# Tuning a nanobody against a STAS/SEC14 domain-containing protein

The starting design is a 119-residue nanobody set against a STAS/SEC14 domain-containing protein from Hyphomicrobiales. All structures and binding changes here are computed, not measured.

Target: MIEVLSAPDNIAAFRVAGTVTASDYDQIIPAIEEKLSDHEDIGILADLTGFEDMTGDALRRDLEYGLSKLGEFHRFKRAAVITDKQ

Starting binder: QVQLQESGGGLVQSGGSLRLSCAASRNIARYGVVGWYRQAPGNQRELVASITHLGFIKYVDSVKGRFTISRDIAENTVYLQMNSLNPEDTAVYYCKGLRLEGGDIVDYWGKGTQVTVSS

Numbering is sequential along each chain, not an antibody scheme. The binder's CDR2 lies across target helices and strands: L54 meets target Y25 and I32, while F56 sits among target V16, V20, Y25, I28, L48 and F51. CDR1 reaches target L59, L70 and F73, and CDR3 covers the helix around target L63. Every substitution is in the binder, and each mutant is built from the incumbent, the best design so far.

## Mutant 1

Suppose H53N and G55W are introduced into CDR2. What happens to binding?

Result: It is predicted to improve greatly. N53 keeps the backbone hydrogen bond to target D62 and adds further bonds to that residue. G55 only grazed target L48 and V81, whereas W55 rests against target I44, F76 and A79, plausibly filling a hydrophobic hollow. Either could drive the gain, and both carry forward in the new incumbent.

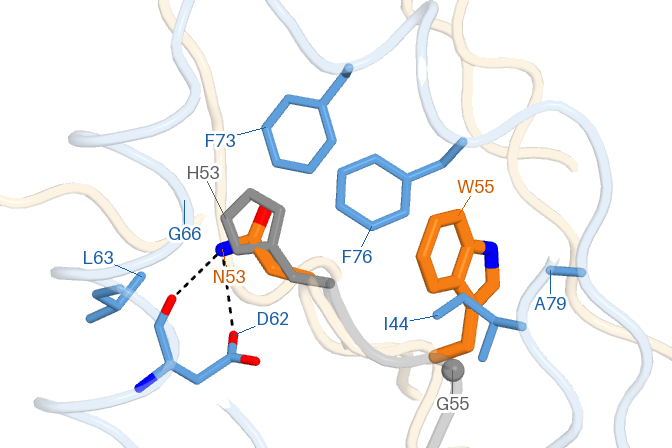
H53N and G55W near target I44, D62, F76 and A79, with old side chains gray, new ones orange and target residues blue. Throughout, dashed lines are the polar contacts of just the one model drawn; some don't hold up in repeat predictions, and the text doesn't count them.

## Mutant 2

Do N53H, W55G and F56L make the binder stickier?

Result: No, it is predicted to be far less sticky. Two reversions remove the added bonds to target D62 and the tryptophan's contacts. The smaller L56 gains target V20 but loses V16, I28, L48 and M54, probably underfilling its pocket.

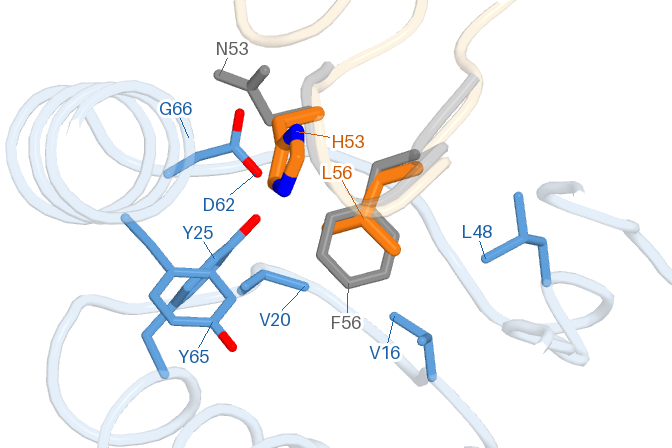
F56L and N53H with target V16, Y25, L48 and D62.

## Mutant 3

How does a mutant with N53L, L54T, W55G and K58R compare with the incumbent?

Result: Its predicted affinity falls far short, and no reliable placement emerges. Leucine lacks N53's polar side chain for target D62, threonine offers target Y25, I32 and Y65 less hydrophobic surface, and glycine removes the indole. Arginine could in principle keep K58's salt bridge to target D53.

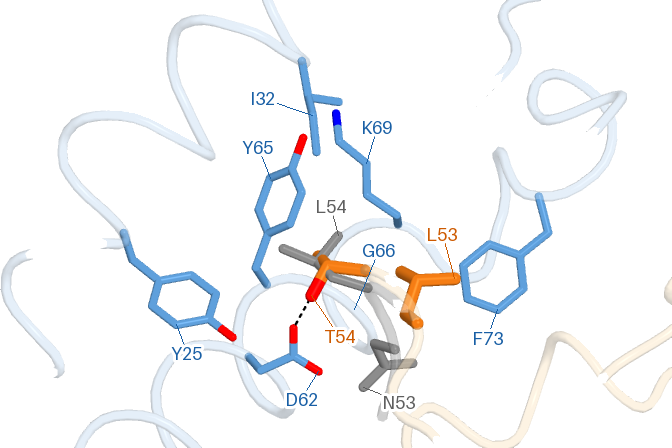
N53L and L54T with target Y25, I32, D62 and Y65.

## Mutant 4

Does a mutant with G32Y, N53H, F56Y and R99M bind more tightly?

Result: No, far less tightly in the prediction, with its position uncertain. Tyrosine may crowd the spot where G32 skims target D62 and L63, and F56Y brings a hydroxyl into a hydrophobic pocket. N53H also replaces a hydrogen-bonding partner of target D62, while R99 had no stable contact to lose.

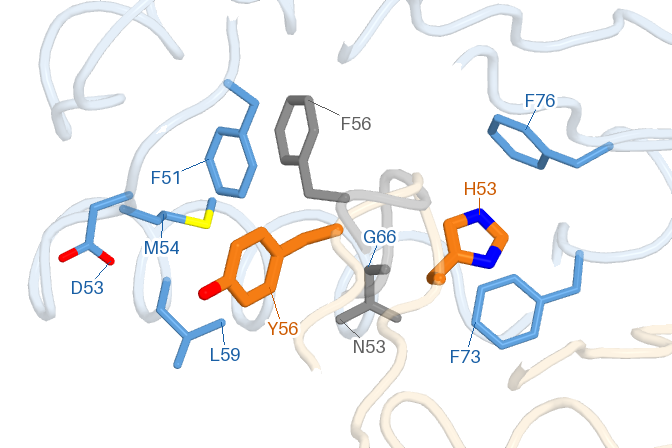
F56Y and N53H with target F51, M54, G66 and F73.

## Mutant 5

What happens to binding if T52H, L54K and L98R are introduced?

Result: It would probably weaken sharply, and no dependable complex is predicted. T52 hydrogen-bonded to target D62, which a bulkier histidine may not manage. The other substitutions put charges where leucines met nonpolar surfaces: target Y25, I32 and Y65 for L54, and target L59 and L63 for L98.

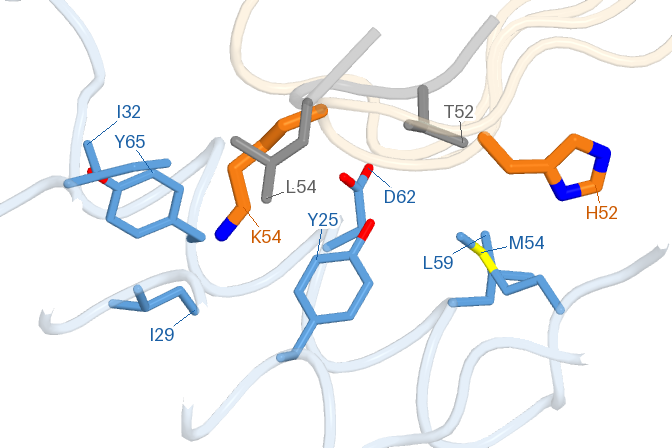
L54K and T52H, laid onto the earlier design's pose, with target Y25, I32, M54 and D62.

## Mutant 6

Do F56Y and I105L make the binder stickier?

Result: No, it is expected to be much less sticky, with no trustworthy pose. I105L is a conservative change beside target R60 and L63. The likelier culprit is the new hydroxyl at 56, costly to bury among target V16, I28, L48 and F51, though it is not tested alone.

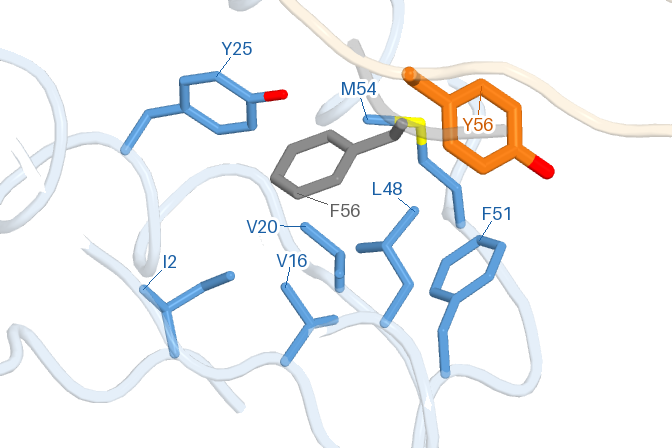
F56Y with target V16, Y25, L48 and F51.

## Mutant 7

How does the affinity of a mutant with R99I and G103L, both in CDR3, compare?

Result: It is predicted to match the incumbent closely. I99 only brushes target L63, and L103 keeps glycine's hydrogen bond to target R60, a backbone interaction that needs no particular side chain. Binder Y31 gains target G66, L67 and L70, while binder R30 loses L70. Neither substitution is kept.

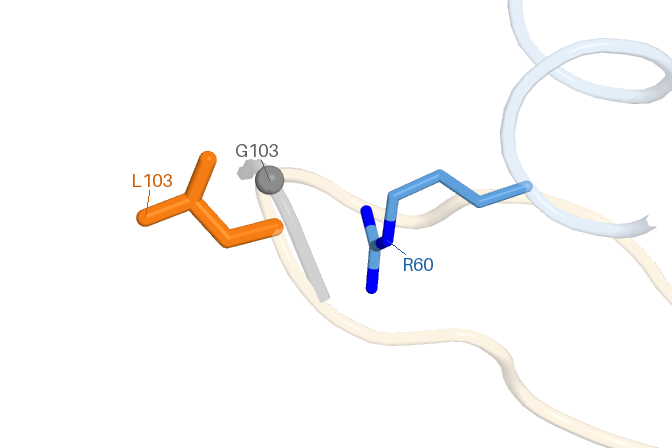
G103L with target R60.

## Mutant 8

Does a mutant with N53H, F56G, L98W and G103H bind more tightly?

Result: No, modelled binding is far weaker and the placement unresolved. Deleting the F56 ring presumably empties its pocket. Replacing N53 beside target D62, or adding bulk near target L59 and L63 (position 98) and R60 (position 103), may contribute.

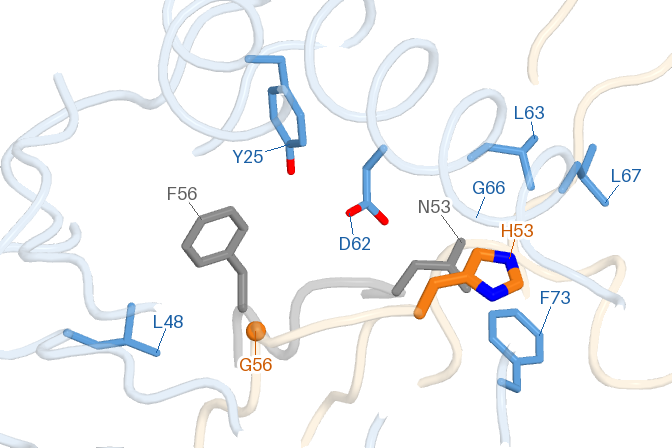
N53H and F56G with target Y25, L48, D62 and G66.

## Mutant 9

Suppose W55D and K58H are introduced. What happens to binding?

Result: It likely drops steeply, with no credible pose. Aspartate is short and charged, a poor match for target I44, F76 and A79. Histidine, usually neutral, is unlikely to preserve K58's salt bridge to target D53.

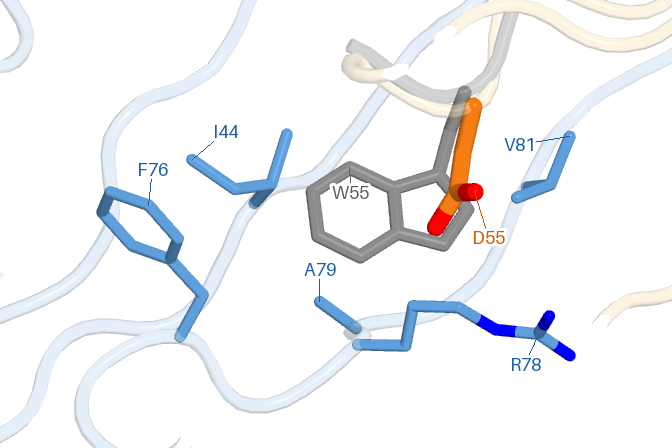
W55D with target I44, F76, A79 and V81.

## Mutant 10

Do R30K, G32L, T52S and L100G make the binder stickier?

Result: No, the prediction is far less sticky, with no settled arrangement. R30K and T52S are mild changes beside target L70 and D62, respectively. More suspect are G32L, which adds bulk near target D62 and L63, and L100G, which removes a side chain touching target L63 and E64.

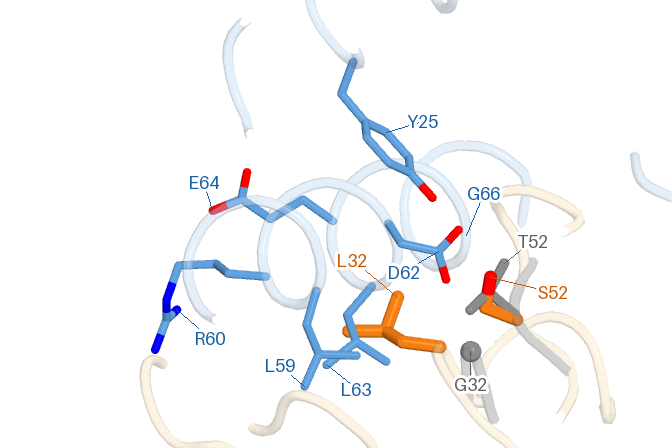
G32L and T52S, laid onto the earlier design's pose, with target L59, D62 and L63.

## Mutant 11

How does a mutant with N53L, L54P, W55D and I105V compare?

Result: Its expected affinity is far lower, and its pose is doubtful. Proline lacks a backbone NH, so it probably cannot keep L54's bond to target D62. Leucine removes N53's polar group and aspartate puts charge in W55's hydrophobic site, obscuring any effect of I105V near target L63.

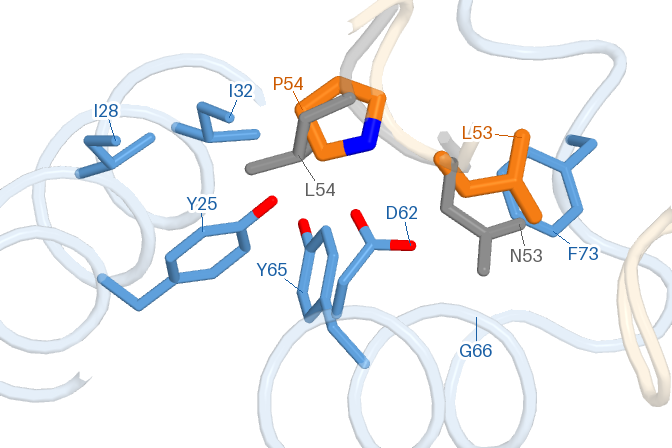
N53L and L54P, laid onto the earlier design's pose, with target Y25, I32, D62 and Y65.

## Mutant 12

Does a mutant with L54I and L100G bind more tightly?

Result: No, much less tightly by prediction. I54 trades target I32 for I28 and loses the backbone bond to target D62, suggesting that side-chain shape matters here. Binder F56 gains target A46 but loses Y25 and M54. G100 merely grazes target L63 and L67 where leucine leaned on L63 and E64, so either substitution could be responsible.

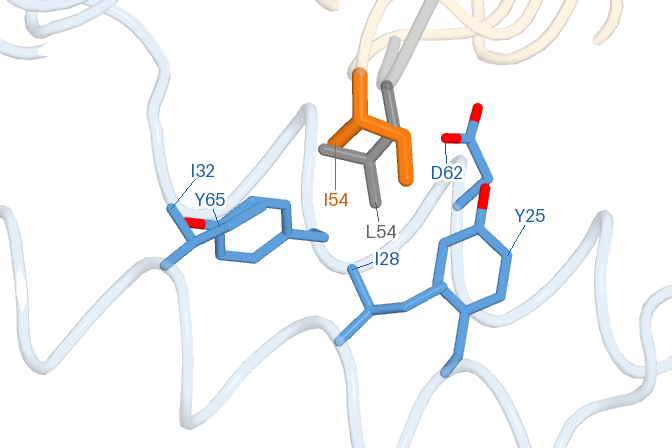
L54I with target Y25, I28, I32, D62 and Y65.

## Mutant 13

What happens to binding with A29I, R30E, N53A and I105V?

Result: It is predicted to improve. A29 had no lasting contact, but I29 reaches target G66, L70 and F73, perhaps taking over surface that N53 and R30 covered. A53 keeps only the backbone bond to target D62, so asparagine's extra bonds appear dispensable here. E30 retains target L70, V105 retains target L63, and binder W55 gains target F73. All four carry forward in the new incumbent.

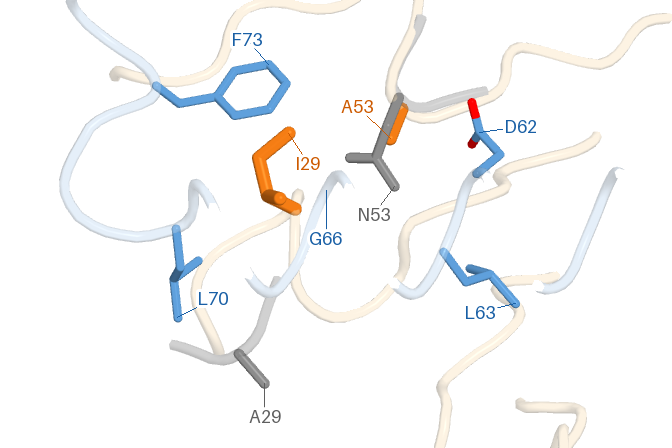
N53A and A29I with target D62, G66, L70 and F73.

## Mutant 14

Do A53H, L54Y and W55L make the binder stickier?

Result: No, computed binding is far weaker, without a reliable pose. Histidine and tyrosine may crowd the stretch whose backbone bonds to target D62. Leucine probably cannot span target I44, F73, F76, A79 and V81 as W55 does.

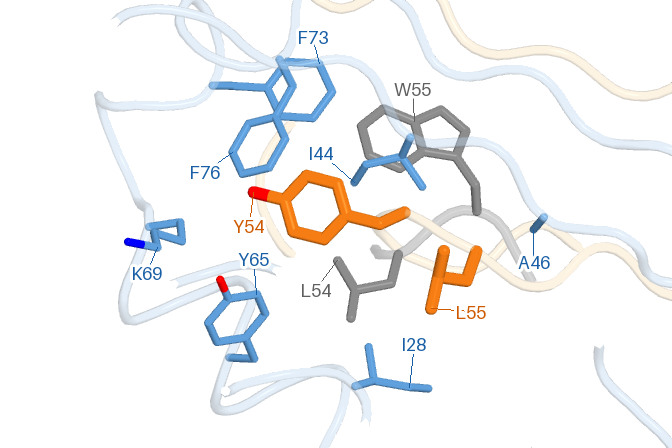
L54Y and W55L with target I44, Y65, F73 and F76.

## Mutant 15

How does a mutant with T52Y, K58T, L98G and G103K compare?

Result: It falls well short in predicted affinity. Y52 adds contacts with target F51, L59 and D62 but loses the hydrogen bond to D62. T58 touches target F51 instead of pairing with target D53, G98 largely abandons target L59 and L63, and K103 loses the bond to target R60. The new packing apparently cannot offset these losses.

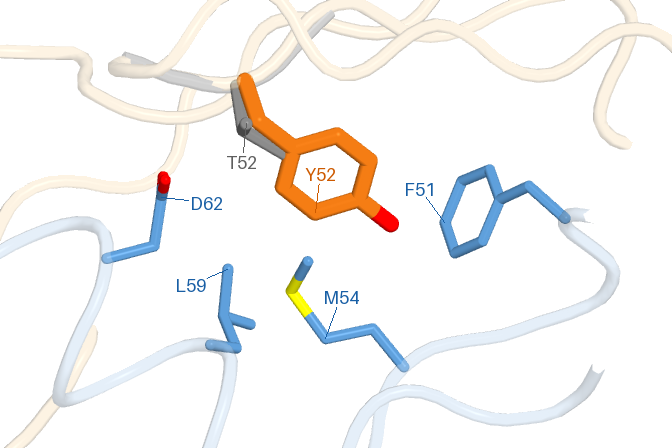
T52Y with target F51, M54, L59 and D62.

## Mutant 16

Does a mutant with V33Y, I57M and V105T bind more tightly?

Result: Yes, more tightly in the prediction. Y33 keeps target L59 but loses L63, M57 keeps target V81 but loses T83, and T105 only skims target R60 and L63. These contacts do not explain the gain. A subtle reseating may help, since binder T52 gains target L59 and binder A53 and L54 now press against target D62. This mutant becomes the incumbent.

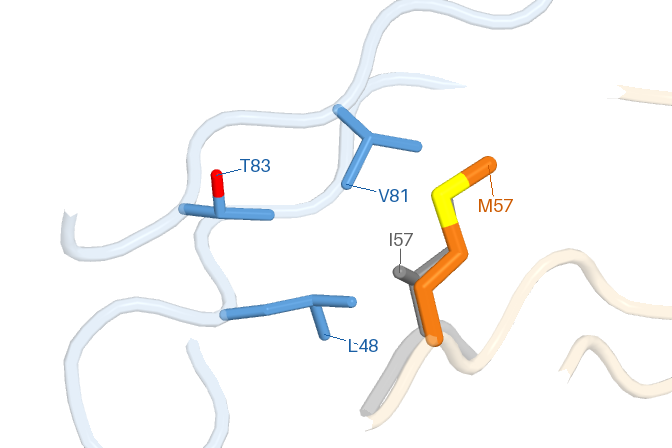
I57M with target L48, V81 and T83.

## Mutant 17

Suppose E30K, G32T, A53K and G103L are introduced. What happens to binding?

Result: It would probably weaken greatly, with no convincing placement. G103L was tolerated in mutant 7, and positive charge at 30, beside target L70, was present in earlier incumbents. That points toward crowding by T32 or K53 near target D62 and L63, despite lysine's attraction to aspartate.

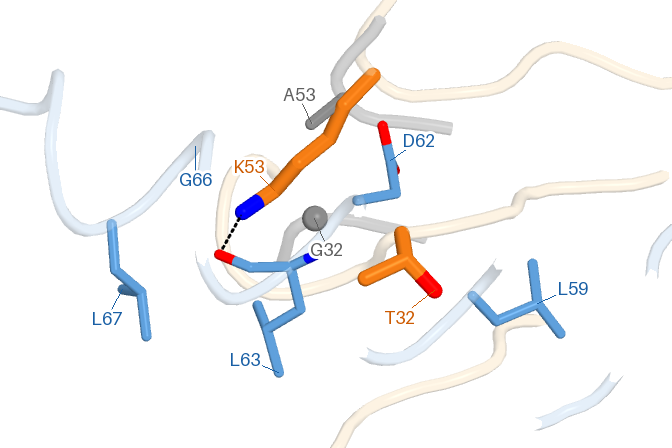
A53K and G32T with target D62, L63 and G66.

## What this target wants

The best design is mutant 16, predicted to bind far better than the start. It carries A29I, R30E, V33Y, H53A, G55W, I57M and I105T.

Final binder: QVQLQESGGGLVQSGGSLRLSCAASRNIIEYGYVGWYRQAPGNQRELVASITALWFMKYVDSVKGRFTISRDIAENTVYLQMNSLNPEDTAVYYCKGLRLEGGDTVDYWGKGTQVTVSS

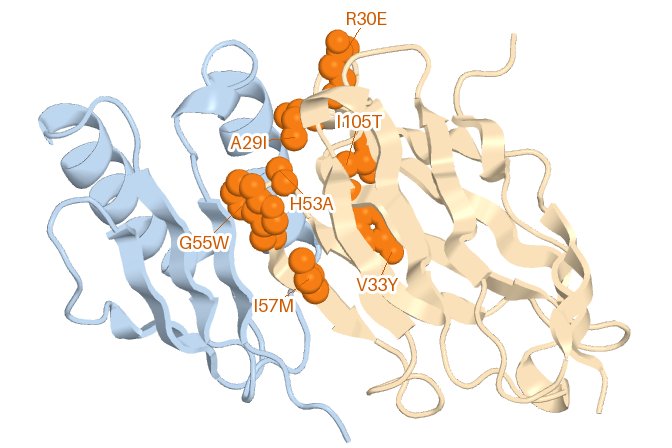
The final complex, with the target pale blue, the binder pale orange and side chains that differ from the start as orange spheres.

The predictions favor a hydrophobic CDR2 core: L54 against target Y25, I32 and Y65, W55 against target I44, F73, F76 and A79, and F56 in the pocket lined by target V16, I28, L48 and F51. Around it they favor hydrogen bonds to target D62 from binder T52 and the backbone of 53 and 54, a compact residue at 53, and a salt bridge from binder K58 to target D53. At the edges, the favored design places I29 against target L70 and F73, and L100 against target L63. Binder positions 30, 99, 103 and 105 appear more tolerant.

The predictions disfavor shrinking, reshaping or adding polarity to the binder's L54, W55 and F56, enlarging its G32, and stripping its leucines at 98 and 100. Because every mutant combines substitutions, these preferences are inferred from patterns, not isolated effects.